# Reading the interface of a minibinder for a copper(I)-binding protein

How can a helix cover greasy side chains when acidic ones sit right beside them? This site on a copper(I)-binding protein from Streptomyces poses that problem: its strands display methionine, leucine and valine, while glutamate and aspartate lie nearby. The binder is a helical minibinder of 74 residues.

Target sequence: MRRRGWAGPAALLLALAPTAAACADGDGDGGGGGGGPELTVADAFVPQPVNDDLAAGFLTVRNTGDADDALVSATTPAAASVELHRTVDNAMRQVDSLPVPAGGTLELRRGGDHLMLVDLSTTLTEGDTVTLELRFRTSDPLTVEVPVESATHTGQDTGQDTGHGDH

Starting binder: MTEKERKDYEQYLKDRAEAEKVLARLEKETKGNPALTAKTKRLGRDVDKIDNNEDMMLILYYLKKFLREVIAAK

The predicted pose of the binder on its target:
Amino acid sequence: MRRRGWAGPAALLLALAPTAAACADGDGDGGGGGGGPELTVADAFVPQPVNDDLAAGFLTVRNTGDADDALVSATTPAAASVELHRTVDNAMRQVDSLPVPAGGTLELRRGGDHLMLVDLSTTLTEGDTVTLELRFRTSDPLTVEVPVESATHTGQDTGQDTGHGDH
Amino acid sequence: MTEKERKDYEQYLKDRAEAEKVLARLEKETKGNPALTAKTKRLGRDVDKIDNNEDMMLILYYLKKFLREVIAAK
């Protein structure tokens, strides 16, 4: 049996639309950068949870635009609610928003900031897909299909050989 | 073991102990409600299976949230 190493149309989402349909200007937006935020999502996953009540979600939001934005909420049919969490000094707390700085990224990673899917409505098993709708302060919502991966999936440096991921 | 790994393990032990206290409180507060009692027992089994700091922090947060909801509904 042949393994299917598949990347699909993983041509991936590099379609940077060049058209900032120059706002009609007259909008009085004062001095922010000219174009506003420009967001994409990458590296999303949910580790298969140990339970049927909650799960963690991880992803990166990249902002290639000239203005700051923020993630302000998320929803999914797979859970009653989604909470935005920060982790500081091994303590997590719910927050009302997570910034996505102009020209920068919001990174949700194991051991750091993350999404919490609260009161799951279904059992999540590796190979499933979770639909997340992300809502932002300024940008239109983004919908992401998020794979459920193995409970030990990291999506980052695994320390395979020497790993050398000293962060 | 690195210093970070040691601190994470100490935090895990603290959070596990707190989770057990919250579970004991939930057992008391859910007495007489079969659905909530069943959920409390399920969460207790989940706490028993967790062996790392990140998952323990997550479930402790959830347990405290659940306890607040149970108390508020009375």

Every structure and binding change here is a computational prediction, not an observation. Each variant is built on and compared with the baseline, the best design so far. Replacements are always in the binder.

## Helix 3 and the target's strands

Binder Y61, in helix 3, hydrogen-bonds to target E83 and Q94 and rests against E83, H85, M92 and M116. Binder E20, in helix 1, has no lasting contact. What is the expected binding outcome of E20R/Y61D?

Prediction: Probably greatly diminished binding. D61 only grazes target H85, and R20 stays out of contact. A short acid is a poor cover for methionines and may be repelled by E83, though the paired replacements cannot be separated.

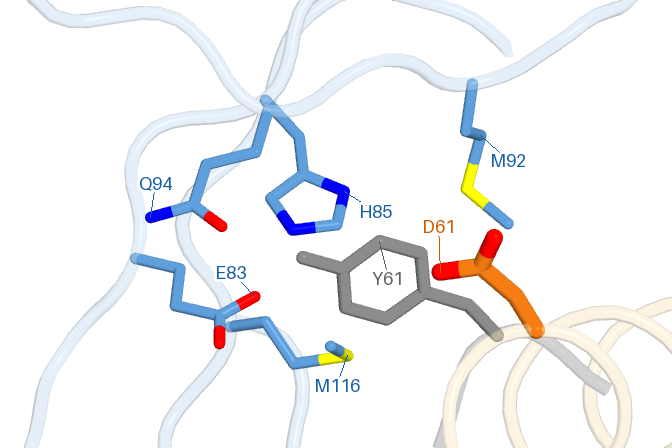
Y61D with target E83, H85, M92, Q94 and M116; in close-ups the old side chain is gray, the new one orange and target residues blue. Only one of the repeated predictions is pictured each time, with dashes for its possible hydrogen bonds; a bond that most other predictions lack is treated as absent in the text.

Binder D55, also in helix 3, has no steady partner on the target. Does binding survive D55N intact?

Prediction: No, it weakens. N55 meets target V50, while binder L58 loses touch with target L54. The helix may shift, but these contacts do not clearly explain the decline.

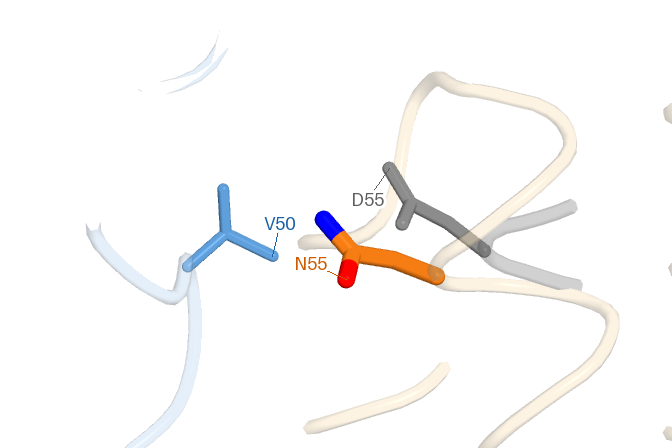
D55N beside target V50.

Binder L58 lies against target L54, M92 and M116. How does L58V alter the way the binder recognises the target?

Prediction: Recognition worsens sharply. V58 reaches only M92, and binder Y62 loses target M116. Valine is shorter and branches next to the backbone, so it probably fills this hydrophobic patch poorly.

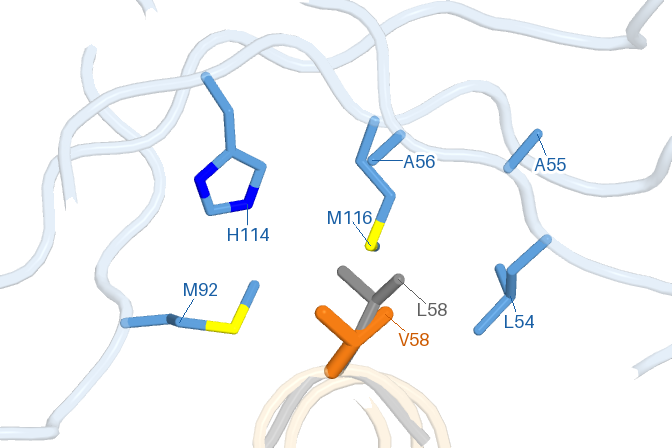
L58V with target L54, A55, A56, M92, H114 and M116.

Y61H changes the ring that covers target H85, M92 and M116 and hydrogen-bonds to E83 and Q94. Is this variant a stronger binder than the baseline, or a weaker one?

Prediction: Neither; it binds about equivalently. H61 still covers H85, M92 and M116 and bonds to E83, but loses Q94. A flat ring with a polar group seems sufficient, and the Q94 bond dispensable. The baseline keeps tyrosine.

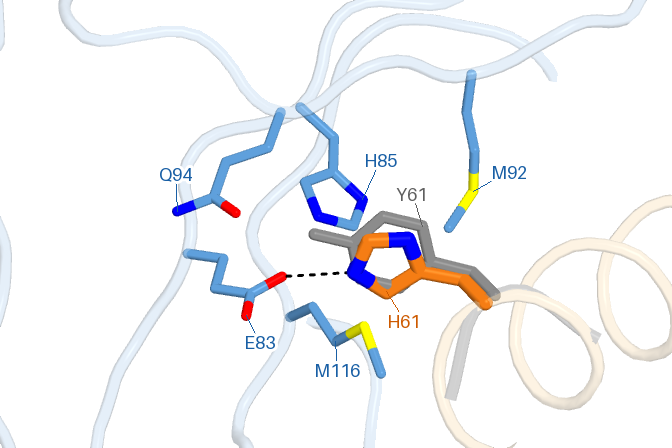
Y61H with target E83, H85, M92, Q94 and M116.

Binder K39, in helix 2, only brushes target D53 and D119, while Y61 spans E83, H85, M92, Q94 and M116. Does K39L/Y61A make this a better binder?

Prediction: No, a far worse one. The model cannot place the binder with confidence, so no new contacts can be described. Losing the ring is a plausible cause, but so is losing a positive charge near the target's acids.

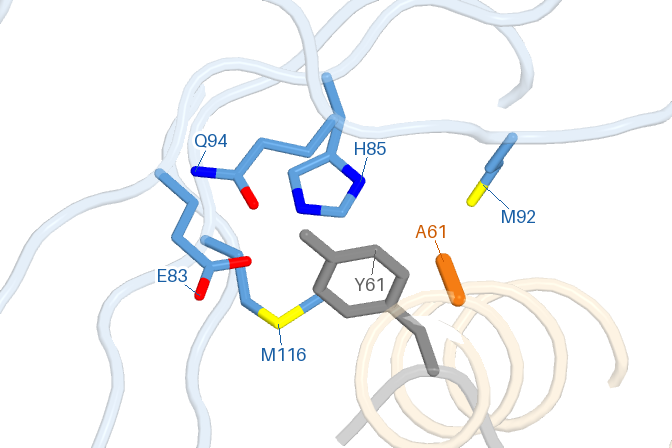
Y61A with target E83, H85, M92, Q94 and M116.

Binder Y62 presses against target D53, L54, M116 and V118 and hydrogen-bonds to D119. Binder N53, early in helix 3, makes no steady contact. What is the expected binding outcome of N53D/Y62L?

Prediction: Probably diminished binding. L62 retains only target L54, and the new aspartate has no partner. Binder L58 gains target H114, and binder D46 bonds to the backbone of target D52 while nearing its negative charge. Leucine probably covers too little of the tyrosine's site, though N53D may contribute.

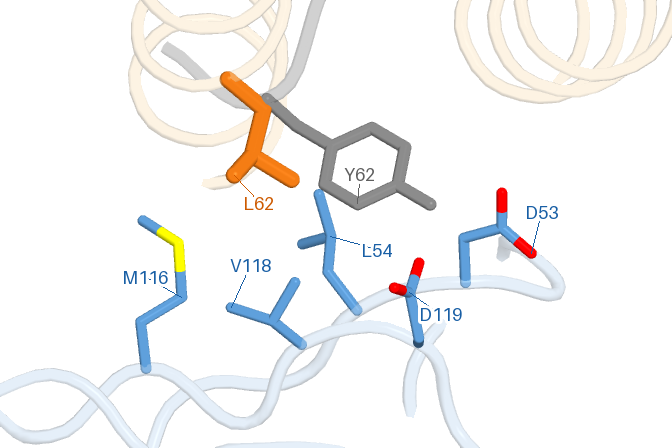
Y62L with target D53, L54, M116, V118 and D119.

Binder D46, in helix 2, touches target N51 and sits near the like charge of target D53. Binder L58 contacts target L54, M92 and M116. Does binding survive D46T/L58I intact?

Prediction: No, it weakens. T46 keeps N51 without the charge conflict, but I58 holds only M92, and binder Y62 loses M116. The echo of L58V suggests that branching near the backbone suits position 58 poorly, although the effect of D46T is not isolated.

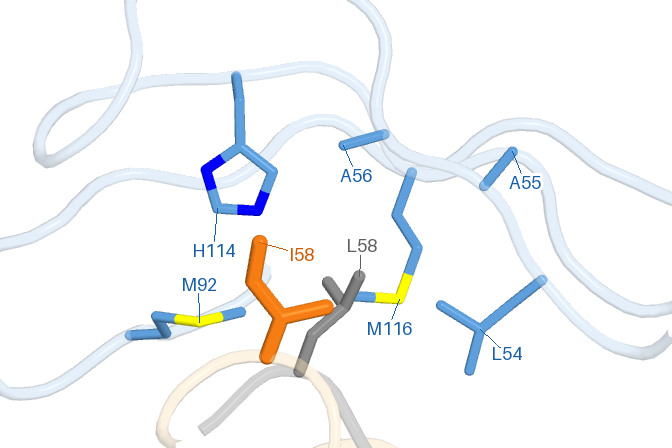
L58I with target L54, A55, A56, M92, H114 and M116.

## Helices 2 and 3 along the acidic edge

Binder N53 has no persistent contact with the target. How does N53L alter recognition?

Prediction: Recognition improves, and this variant becomes the baseline. L53 has no steady contact either, and binder L58 even loses target L54 and M116, so the contacts do not explain the gain. Leucine favors helices more than asparagine does and may steady the start of helix 3.

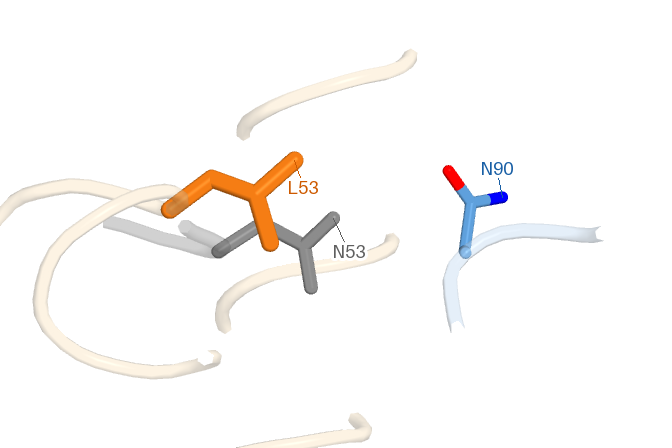
N53L near target N90.

Binder Y62 still covers target D53, L54, M116 and V118 and bonds to D119. Which better describes the Y62D variant: a stronger binder than the baseline, or a weaker one?

Prediction: A much weaker one. D62 touches only target D53 and L54, putting acid beside acid. Binder K65 swaps its salt bridge from target E83 to D119, and binder D46 is no longer close to target D53. Repulsion and lost hydrophobic cover probably act together.

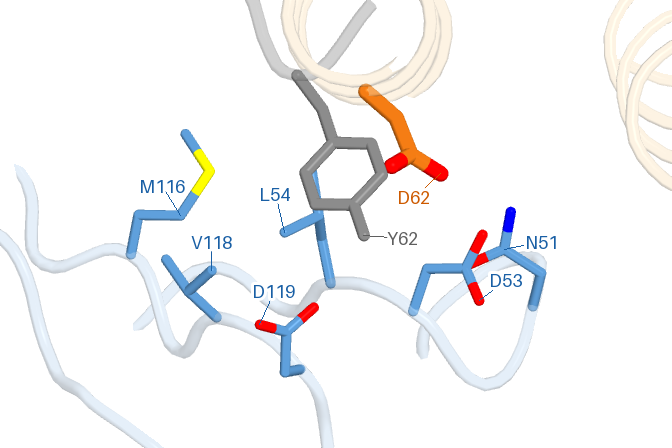
Y62D with target N51, D53, L54, M116, V118 and D119.

Binder L43, in helix 2, leans on target D53, and Y62 links the hydrophobic patch to target D53 and D119. Does L43K/Y62F make this a better binder?

Prediction: No, a far worse one. K43 forms a salt bridge with target D53, while F62 keeps only L54 and V118. Binder D55 picks up target V50, and L58 regains M116. The missing hydroxyl may matter, as may putting a charge in place of L43; this pair cannot distinguish them.

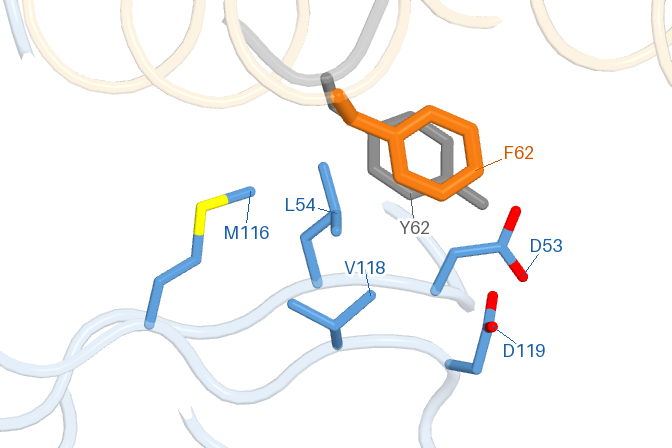
Y62F with target D53, L54, M116, V118 and D119.

Y62I replaces that same tyrosine, with its hydrophobic contacts and its bond to target D119, and changes nothing else. What is the expected binding outcome?

Prediction: Probably diminished binding. I62 keeps target L54, M116 and V118 but gives up D53 and D119. Binder R42 settles against target D53, D46 again approaches D52 and bonds to its backbone, and M57 loses target N90. Hydrophobic cover alone seems insufficient: every replacement tried at 62 lacks the D119 bond and belongs to a variant predicted to be weaker.

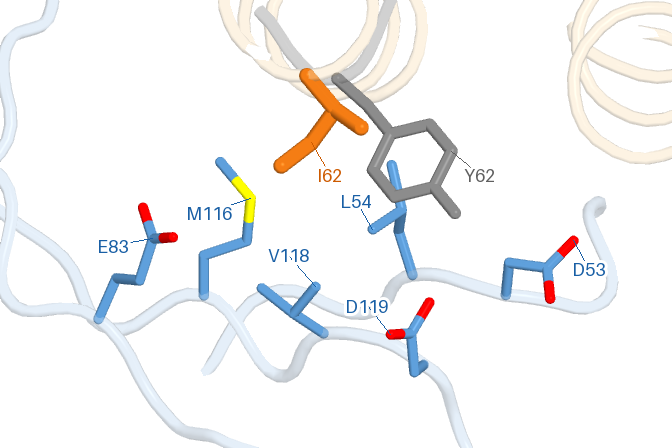
Y62I with target D53, L54, E83, M116, V118 and D119.

In helix 2, binder A35 has no steady contact, while D46 touches target N51 close to the negative charge of target D53. Does binding survive A35K/D46A intact?

Prediction: Yes, and it improves, giving a new baseline. K35 has no steady partner, and A46 just skims target V50 and N51. Relief of repulsion is a likely reason, though the added lysine could also help near an acidic surface, so neither replacement earns sole credit.

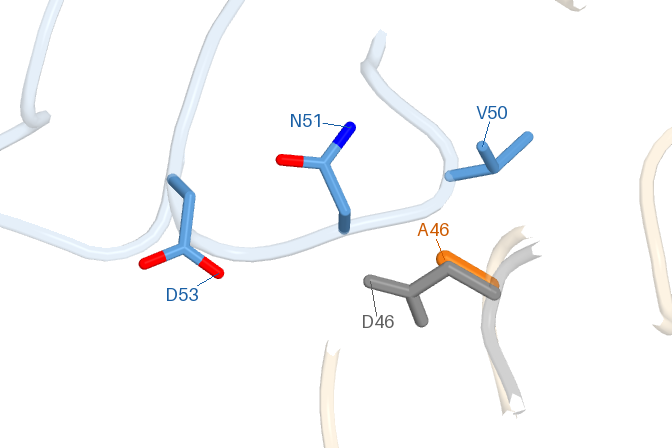
D46A with target V50, N51 and D53.

## The target's loops and the hydrophobic patch

Binder E54, in helix 3, nestles against target R110 and G111, forming a salt bridge with the arginine and a hydrogen bond to the glycine backbone. Binder D8, in helix 1, grazes target N90. How does D8E/E54P alter recognition?

Prediction: Recognition is essentially unchanged, and the baseline stays. P54 still touches R110 and G111 without either polar bond, and E8 has no steady contact. Those bonds may add little, or proline, often tolerated in a helix's first turn, may compensate.

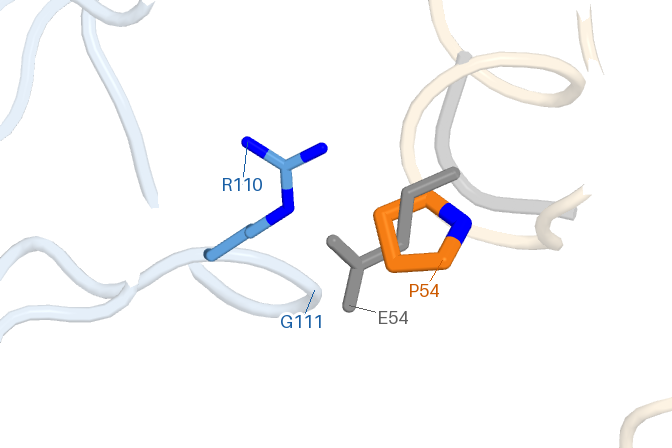
E54P with target R110 and G111.

Binder A46 makes only glancing contact with target V50 and N51. Is the A46L variant a stronger binder than the baseline, or a weaker one?

Prediction: A much weaker one. L46 rests on N51 and binder Y61 gains a hydrogen bond to target H85, but binder L43 loses target D53. Leucine's bulk may push helix 2 out of position. Being uncharged is evidently not enough here.

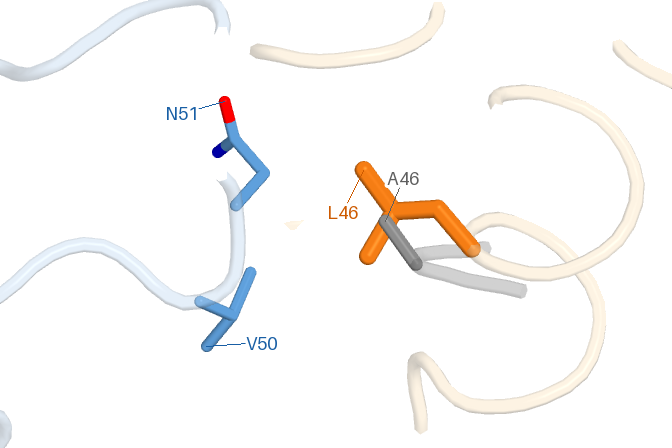
A46L with target V50 and N51.

In this baseline, binder L58 sits against target A56, M92 and M116. Does L58Y make this a better binder?

Prediction: No, it is about the same, and leucine stays. Y58 keeps those partners and adds target H114, while binder Y62 trades M116 for V118. The patch seems to accept a large ring without rewarding it, in contrast to the variants carrying valine or isoleucine.

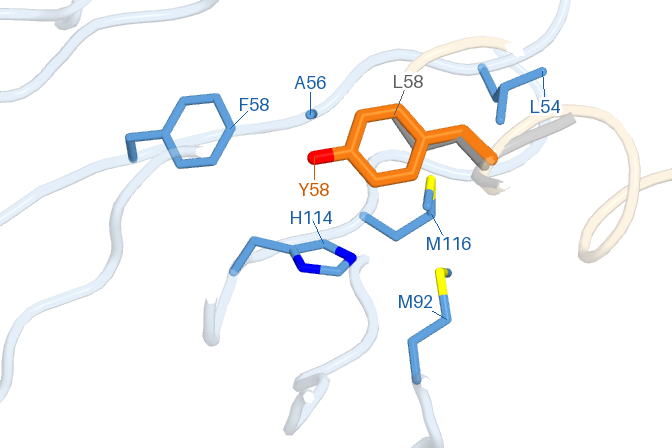
L58Y with target L54, A56, F58, M92, H114 and M116.

Binder I59, in helix 3, lightly brushes target L54. What is the expected binding outcome of I59M?

Prediction: Probably unchanged binding, so the baseline holds. M59 makes fuller contact with L54, but this peripheral packing may be too modest to offset restraining a flexible side chain.

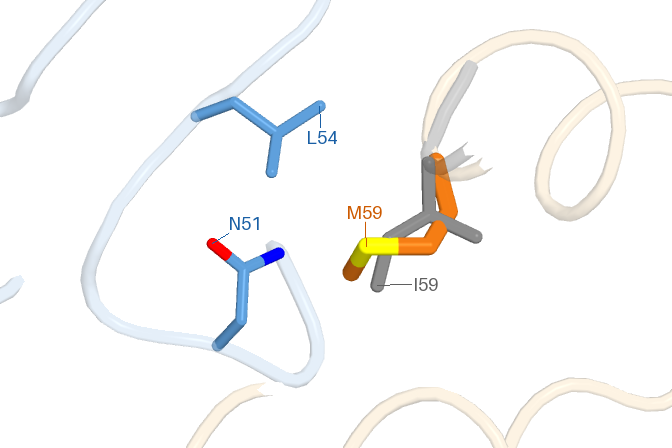
I59M with target N51 and L54.

Neither binder D15, in helix 1, nor G44, in helix 2, keeps any contact with the target. Does binding survive D15N/G44A intact?

Prediction: Yes, intact but no better, so the pair is not carried forward. N15 and A44 also stay clear of the target, which probably explains the lack of effect.

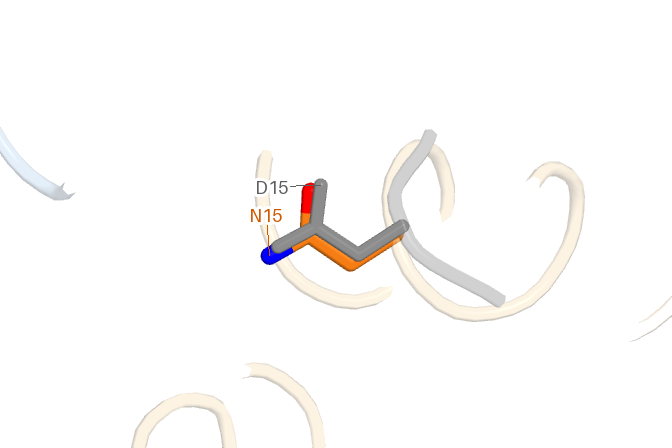
D15N, with no target residue close enough to be drawn.

## What this target wants

The best design carries A35K, D46A and N53L and is predicted to bind far better than the start, with a confidently modelled interface.

Final binder: MTEKERKDYEQYLKDRAEAEKVLARLEKETKGNPKLTAKTKRLGRAVDKIDNLEDMMLILYYLKKFLREVIAAK

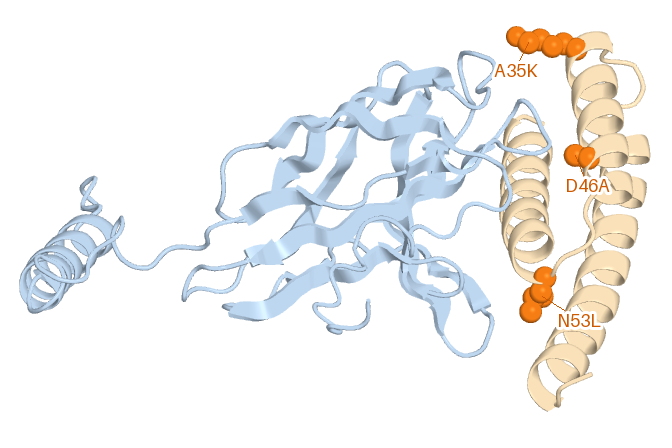
The final complex, with the target pale blue, the binder pale orange and side chains that differ from the start as orange spheres.

Binder positions 58, 61 and 62 appear to carry the interface. At 58, the predictions favor leucine or tyrosine over target M92 and M116, and disfavor branching next to the backbone. At 61 they favor a polar ring, tyrosine or histidine, that covers target H85 and the methionines while bonding to E83. At 62 they favor tyrosine, which joins hydrophobic packing to a hydrogen bond with target D119.

Around this core, the final model pairs binder K39, R42 and K65 with target D119, D53 and E83 respectively, though none of these salt bridges is tested alone. The predictions also favor small, neutral alanine at binder position 46, introduced together with K35, as well as leucine at 53 and retaining aspartate at 55. They argue against bulk at 46, against losing the ring at 61 or 62, and against acids facing the target's own acids.